# Residue replacements in a nanobody against a THAP4-like beta-barrel

The target is a THAP4-like heme-binding beta-barrel domain-containing protein from Asticcacaulis.

Target sequence: MYVRAYRSALGLGLSLALMVSVAQPGQAQPAPRPETLQAGLSGRWSGYLEYRDYQSNEAFRLPMVSYMSVAPDTVTVTRLSSFDDGPQTGMVFITTTTLYGDTGATSAMFRKGRVVEVVTDQARVARAVDAVHWTVIFERDGVDGGQESHIRETETRDGDTLTRLKEVKPLGGEDSAYVFRNITVLSRAPSVP

Starting nanobody (the binder), numbered sequentially along the chain: QVQLQESGGGLVQAGGSLRLSCAASGTISILDIIGWYRQAPGKQREWVAGITTRGSTSYADFVKGRFTISRDNAKNTVFLQMNSLKPEDTAVYYCNRFDPYFGSNDDPWGKGTQVTVSS

Modelled complex:
């Protein structure tokens, strides 16, 4: 099994612990940390993964369920996602564990029949209206379709709806536009009785 | 756990045809899109065509109308039929699987199969 670890981002994000300030009139609260918003996702979510082939733009959707949880350390978030792959192969499982640091998020993906993938993103809160209405952006350089690329994943919560959009663009090319790769669209599901 | 083996390359005159094969060992899942890629000397590897587990196909613009990707589920094999070949199609051709969940190819790349199109 091969694991490639990236350097954690060392820049300071907003520290919620440090920014637990004595409230003063007119003083804005510091933006929440990405892991605090992610911890609010704990529970069961269901929906689909939509992807498109490289050029035809034909969309395909795979039903999925994701169970999300946060570890007692408050900075490790786990997602167990499952996909129904039909009668021939049954269920496909992917477990993603993400550790949040000061400005970065390191994720490891575990799945049967593939090597463990490890990526490190810069993670930033682009919008946070409240605990259930927010946007977190994850960015890294990596390989997409055999080409070194800038990779951006935008995760947006709107109440009981969660989407995560992946977009890419080539490194060093003259094309500056991000292009769609996939999106998950999930809704919070009630617990099974 | 899935391994892919390319074959079927060779030398052919312009206007000719070749059929490449990508034989899979192991089970291909709905999260595995099989693609053909090519790399000419001194150039970056580029995507040529792809096929989903359910048989939906797509092609790069530079090969539309000339190349056809297909699969035979009984043989666990994906094919690339290349017609009306041009000298600029000369390259090493690779197959690999694309992971739609992470948007990446699985490593490692194979040795590929050489296609040479003479003028």
């Amino acid at each position: 099994m091969y694991v490639r670890a990236y350097r954690s981002a060392l820049g300071l994000g907003l520290s919620l612990a440090l920014m637990v300030s004595v409230a003063q009139p007119g003083q804005a609260q510091p933006a929440p940390r990405p892991e605090t918003l992610q911890a609010g996702l704990s529970g069961r979510w269901s929906g689909y993964l939509e992807y498109r082939d490289y050029q035809s733009n034909e969309a395909f959707r795979l039903p999925m369920v994701s169970y999300m949880s946060v570890a007692p350390d408050t900075v490790t978030v786990t997602r167990l996602s499952s996909f129904d792959d039909g009668p021939q192969t049954g269920m496909v499982f992917i477990t993603t564990t993400t550790l949040y640091g000061d400005t970065g998020a390191t994720s490891a993906m575990f799945r049967k029949g593939r090597v463990v993938e490890v990526v490190t993103d810069q993670a930033r809160v682009a919008r946070a209206v409240d605990a259930v209405h927010w946007t977190v952006i994850f960015e890294r350089d990596g390989v997409d379709g055999g080409q070194e690329s800038h990779i951006r994943e935008t995760e947006t919560r709107d109440g009981d709806t969660l989407t995560r959009l992946k977009e890419v663009k080539p490194l060093g090319g003259e094309d500056s536009a991000y292009v769609f790769r996939n999106i998950t669209v999930l809704s919070r599901a009630p617990s099974v009785p | 756990q899935v391994q892919l083996q390319e074959s079927g390359g060779g030398l052919v005159q312009a206007g000719g045809s070749l059929r490449l094969s990508c034989a899979a060992s192991g089970t291909i899942s709905i999260l595995d899109i099989i693609g053909w890629y090519r790399q000419a000397p001194g150039k970056q590897r580029e995507w040529v065509a792809g096929i989903t587990t359910r048989g939906s196909t797509s092609y790069a613009d530079f090969v539309k109308g000339r190349f056809t990707i297909s699969r035979d589920n009984a043989k666990n094999t994906v094919f690339l039929q290349m017609n009306s070949l041009k000298p600029e199609d000369t390259a090493v051709y690779y197959c690999n699987r694309f992971d739609p969940y992470f948007g990446s190819n699985d490593d490692p790349w194979g040795k590929g199969t050489q296609v040479t199109v003479s003028s």

All structures and outcomes here are computed rather than measured, so experiments could give different results.

## T57K

T57K, in the binder's CDR2, leaves predicted affinity about the same. Neither threonine nor lysine makes a steady target contact, and the loss of a hydrogen bond from binder Ser56 to target Glu58 has no evident cost. The starting design remains the baseline.

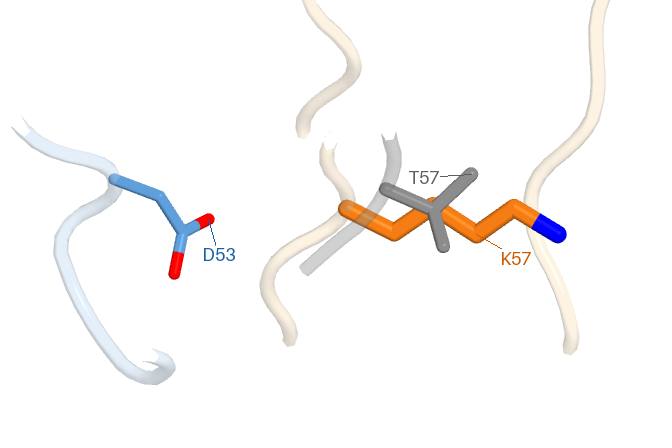
T57K near target Asp53, with the old side chain in gray, the new one in orange and the target in blue. These views use one predicted model apiece and draw its polar contacts as dashes; some don't hold up in repeat predictions, and the text doesn't count them.

## I33Q and S58D

The variant combining I33Q in CDR1 and S58D in CDR2 underperforms the baseline in silico and is dropped. In the baseline, binder Ile33 grazes target Tyr51, and binder Ser58 hydrogen-bonds to target Asp53. The variant cannot be placed reliably. Repulsion between the new aspartate and Asp53 is plausible, but the two replacements cannot be separated.

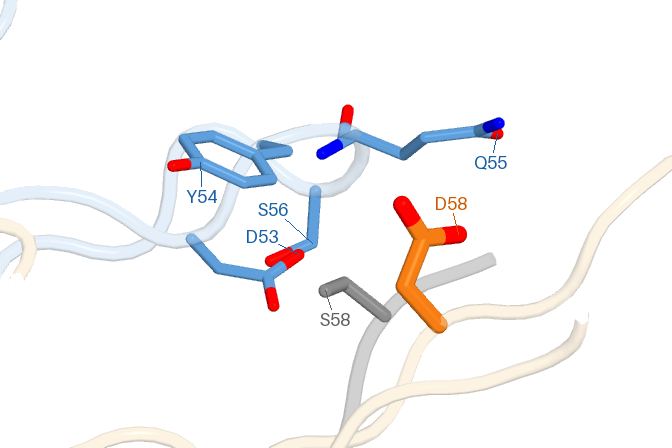
S58D with target Asp53, Tyr54, Gln55 and Ser56.

## S104T

Predicted affinity increases with S104T in CDR3, and this variant becomes the baseline. The serine brushes target Glu117 and Val143, whereas the threonine brushes Arg114 and Glu117. Elsewhere, binder Tyr101 gains a backbone hydrogen bond to target Lys166, while binder Asp99 loses its salt bridge to target Arg114. The branched threonine may adjust the loop's shape, since its own light contacts do not explain the gain.

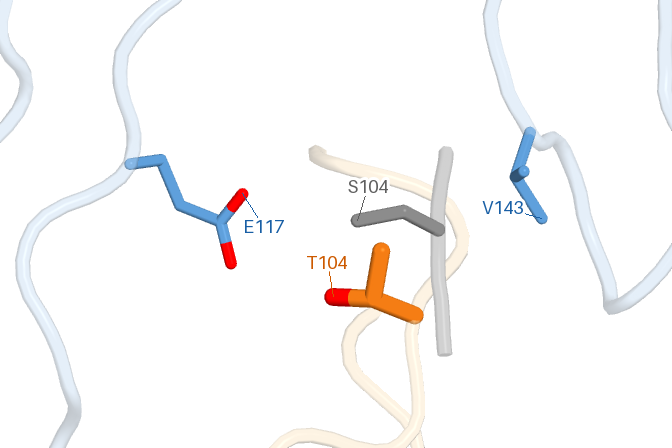
S104T with target Glu117 and Val143.

## I30E

I30E in CDR1 decreases predicted affinity and is not kept. The isoleucine rests against target Leu62, Asp85 and Val92, while the glutamate variant has no dependable binding mode. A carboxylate is probably ill suited to a site that combines two hydrophobic side chains with another negative charge.

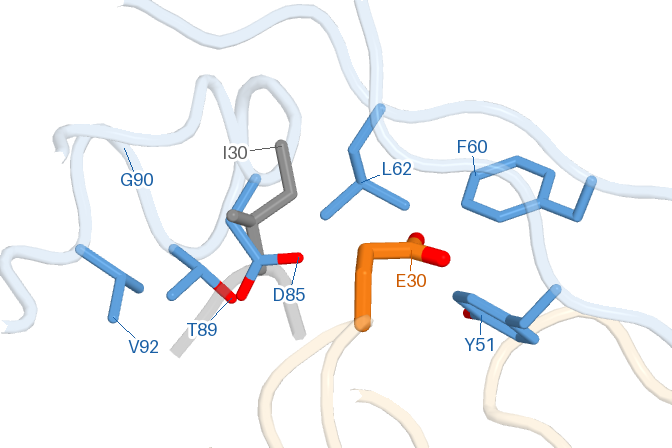
I30E with nearby target residues, including Leu62, Asp85 and Val92.

## T52L

With T52L in CDR2, predicted affinity holds steady, and the baseline stands. The threonine has no persistent contact in the baseline, whereas leucine reaches target Asp53 and Phe60. Binder Asp106 meanwhile stops packing against target Arg114, which may offset the added contact.

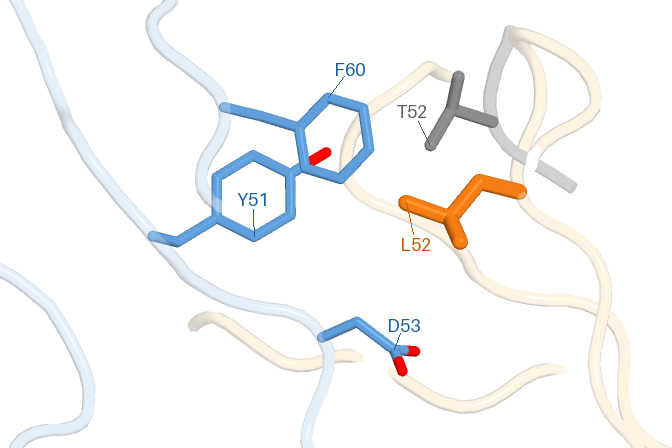
T52L with target Tyr51, Asp53 and Phe60.

## I30V

The I30V variant roughly matches the baseline in silico, so isoleucine stays. Valine keeps the packing against target Leu62 and Asp85, loses Val92 and makes a backbone hydrogen bond to Asp85. Together with the glutamate result, this suggests that nonpolar character matters more than exact length at this CDR1 position.

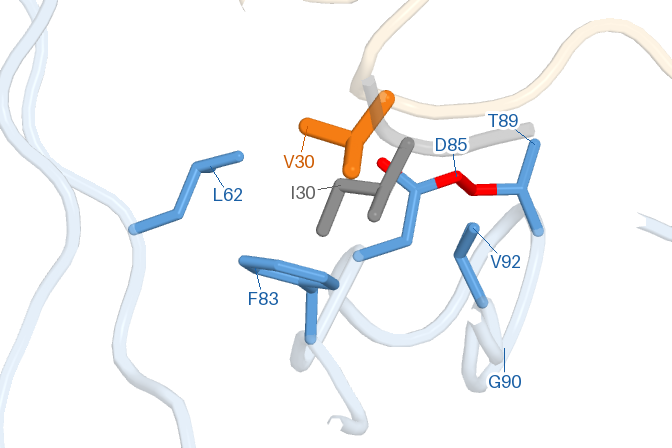
I30V among target residues including Leu62, Phe83, Asp85 and Val92.

## S29T

S29T in CDR1 outperforms the baseline in silico and is carried forward. Both serine and threonine lie against target Val92, and binder Asp106 loses its packing against target Arg114. Threonine retains the hydroxyl and adds a methyl group that may suit the valine, although the contacts show no clear cause for the gain.

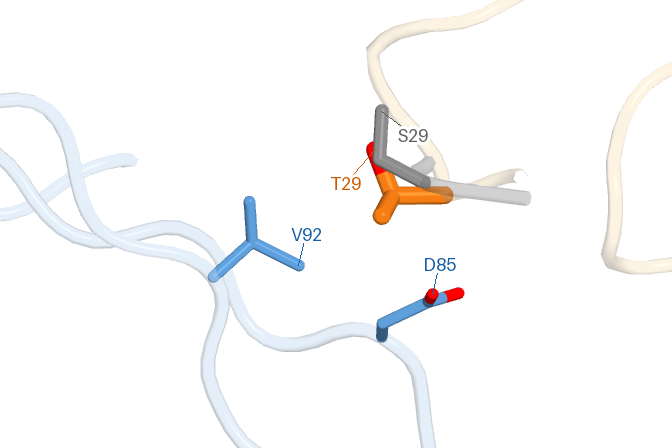
S29T with target Asp85 and Val92.

## P100V and D106G

Together, P100V and D106G in CDR3 increase predicted affinity, giving a new baseline. The proline packs against target Tyr51. Valine keeps that contact, reaches target Leu49 and makes a backbone hydrogen bond to target Asn182. At binder position 106, aspartate only skims target Arg114, and glycine skims Arg114, Val115 and Glu117.

The binder also shifts. Its Gln1 now packs against and hydrogen-bonds to target Val115, and its Thr29 hydrogen-bonds to target Arg111, while some packing against target Gln55, Arg111 and Arg114 is lost. Replacing proline frees a backbone NH and glycine adds flexibility, so the loop may settle better against the strands. Neither replacement can be credited alone.

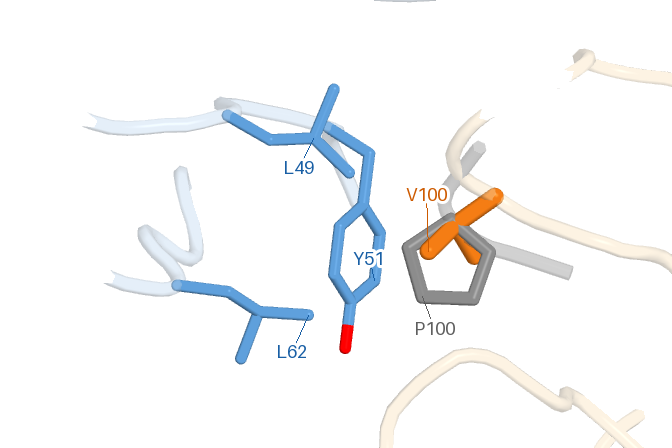
P100V with target Leu49, Tyr51 and Leu62.

## L31D

Predicted affinity decreases sharply with L31D in CDR1, and the baseline is retained. Leucine sits against target Phe83, Val92 and Ile94, a hydrophobic patch on the strands. Aspartate instead forms salt bridges with target Arg111 and Arg114 in a shifted pose, and the binder's N-terminus loses its hydrogen bonds to target Gly113 and Val115. The new charge pairs apparently cannot make up for the lost nonpolar packing and hydrogen bonds.

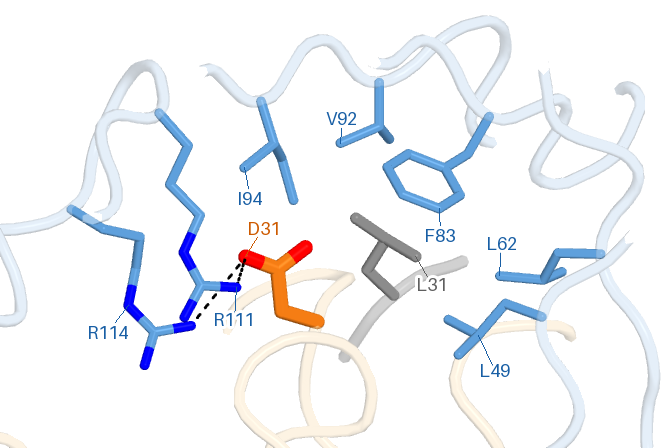
L31D with target residues including Phe83, Val92, Ile94, Arg111 and Arg114.

## S58Y and D107G

Pairing S58Y in CDR2 with D107G in CDR3 gives a variant that underperforms in silico and is set aside. Tyrosine trades the serine's hydrogen bond to target Asp53 for packing against target Phe60. Glycine gives up the aspartate's faint contacts with the target's Gly113–Val115 loop. The pose moves, creating other hydrogen bonds to that loop, but binder Thr29 and Asp32 lose their polar links to target Arg111. Those losses may explain the result, and either replacement could be responsible.

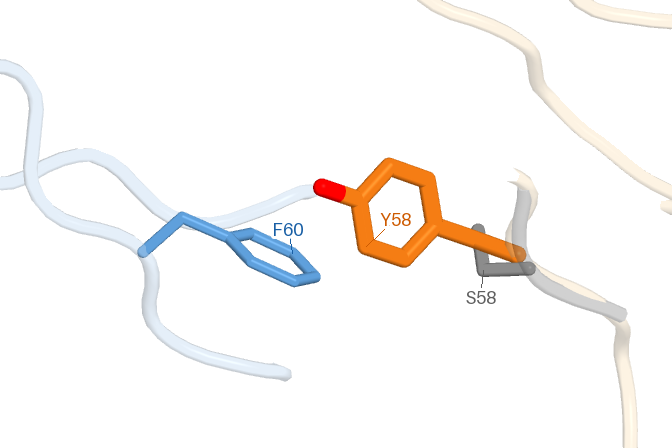
S58Y with target Phe60, the old binder superimposed on the new pose.

## S58Q

S58Q makes little difference to predicted affinity and is not adopted. Glutamine replaces the hydrogen bond to target Asp53 with packing against it and a hydrogen bond to the backbone of target Tyr54. Binder Val100 loses contact with target Leu49. This CDR2 position appears to accept either neutral polar side chain.

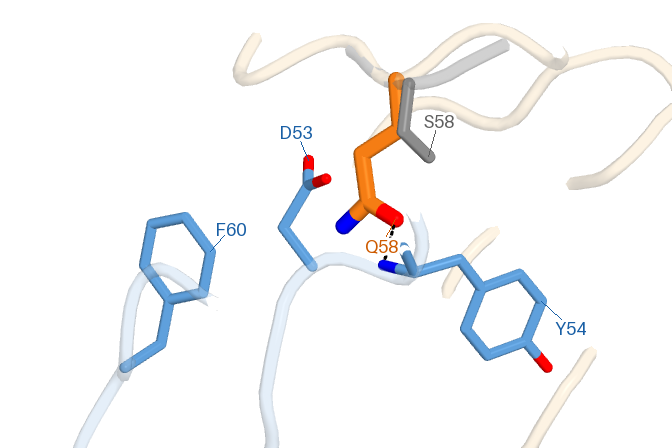
S58Q with target Asp53, Tyr54 and Phe60.

## T52F and D107S

When T52F in CDR2 accompanies D107S in CDR3, predicted affinity decreases, and neither is kept. Phenylalanine packs against target Tyr51, Asp53 and Tyr54, where threonine only grazed Tyr51. Of the aspartate's light loop contacts, serine keeps only target Val115. Despite new contacts with target Arg114 and Tyr51 elsewhere, binder Leu31, Arg45 and Trp47 lose their packing against target Ile94, Gly146 and Tyr54, respectively. The bulky ring may disrupt existing contacts, though D107S could also contribute.

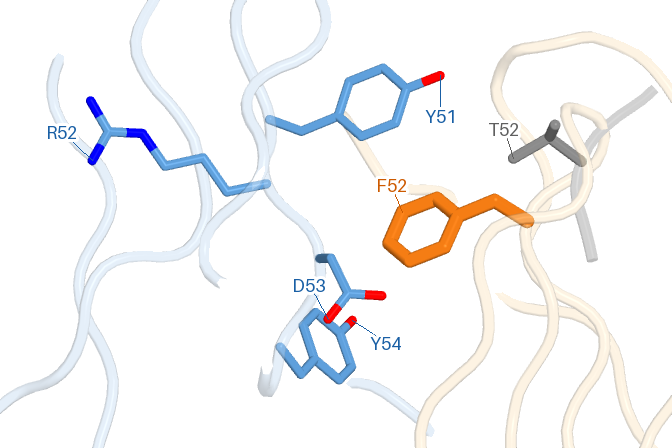
T52F with target Tyr51, Arg52, Asp53 and Tyr54.

## T57L

T57L in CDR2 performs on a par with the baseline in silico and is left out. Threonine and leucine both make only marginal contact with target Asp53. Binder Asp99 gains packing against target Arg114, and binder Thr104 hydrogen-bonds to the backbone of target Val143, without evident benefit. As with lysine, the side chain seems too peripheral to matter.

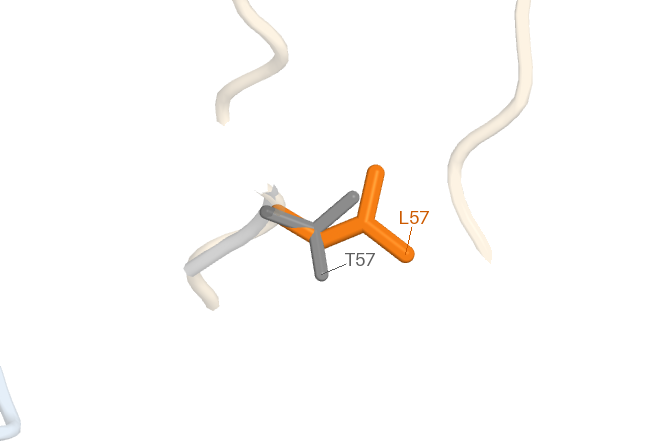
T57L, with no target residue close enough to be drawn.

## Y59N and F102L

The variant carrying Y59N in CDR2 and F102L in CDR3 outperforms the baseline in silico and replaces it. At binder position 59, a backbone hydrogen bond to target Gln55 fades to a light touch. Leucine keeps the phenylalanine's packing against target Ile94 and Met109 and its backbone hydrogen bond to target Lys166, but no longer packs against target Arg114.

Elsewhere, binder Gln44 engages target Glu148 and binder Tyr101 packs against target Ser81, while binder Val100 loses target Leu49. The smaller leucine may let CDR3 seat more closely, but the gain belongs to the pair.

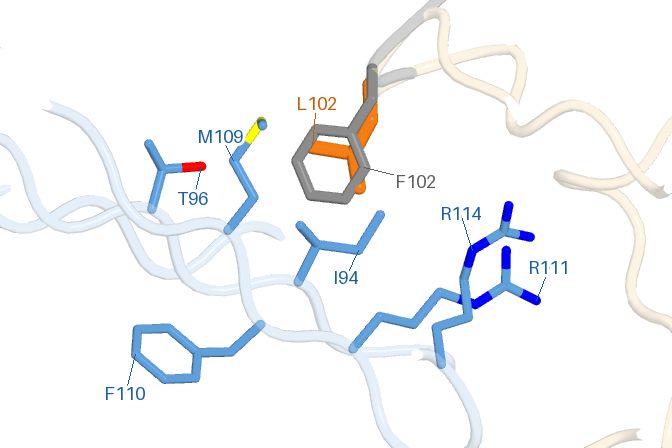
F102L with target residues including Ile94, Met109 and Arg114.

## R97P

Predicted affinity is essentially unchanged by R97P in CDR3, so arginine stays. It hydrogen-bonds to the backbone of target Gly113 but lies near the like charge of target Arg111. The proline variant instead makes a backbone hydrogen bond to target Arg114. Binder Gln1 gains packing against target Gly113, and binder Pro108 loses target Val115. Relief of repulsion may balance the lost contacts.

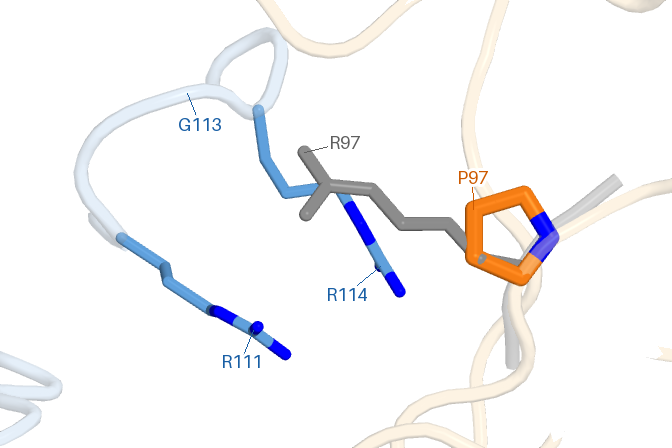
R97P with target Arg111, Gly113 and Arg114.

## S29T, Y59N, P100V, F102L, S104T and D106G combined

The best design overall carries these six replacements. It far outperforms the starting nanobody in silico, and its interface is predicted with confidence.

Final sequence: QVQLQESGGGLVQAGGSLRLSCAASGTITILDIIGWYRQAPGKQREWVAGITTRGSTSNADFVKGRFTISRDNAKNTVFLQMNSLKPEDTAVYYCNRFDVYLGTNGDPWGKGTQVTVSS

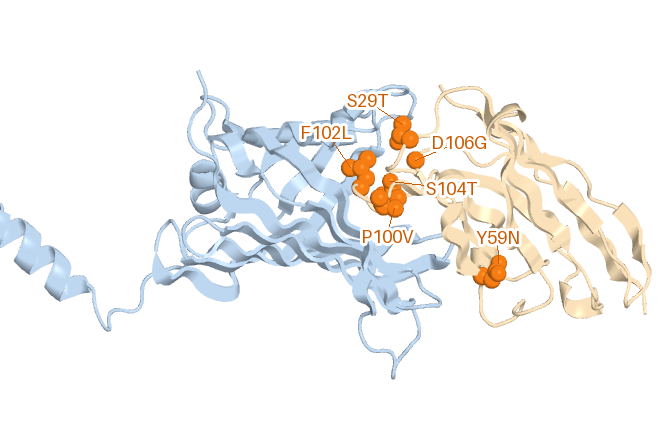
The whole final complex, with the target in pale blue, the binder in pale orange and side chains that differ from the start as orange spheres.

The predictions favor a binder that covers the target's hydrophobic strand residues with CDR1 and CDR3. In CDR1, that means isoleucine or valine at position 30 against target Leu62, and leucine at 31 against target Phe83, Val92 and Ile94. In CDR3, valine at 100 meets target Tyr51, the unaltered tyrosine at 101 spans a patch including target Leu49, Met64 and Phe83, and leucine at 102 meets target Ile94 and Met109. The support for binder Val100, Leu102, Gly106 and Asn59 comes only from paired replacements.

Polar contacts surround this core. The CDR3 backbone hydrogen-bonds to target Lys166 and Asn182, and binder Asp32 and Asp99 pair with target Arg111. Threonine is favored over serine at binder positions 29 and 104, which in the final model hydrogen-bond to target Arg111 and Glu117, respectively.

The predictions disfavor acidic side chains at binder positions 30 and 31, even where salt bridges form. Single replacements at 52, 57 and 58 change little. Aromatic residues at 52 or 58, aspartate at 58, glutamine at 33 and removal of binder Asp107 call for caution, although each appears only within an underperforming pair.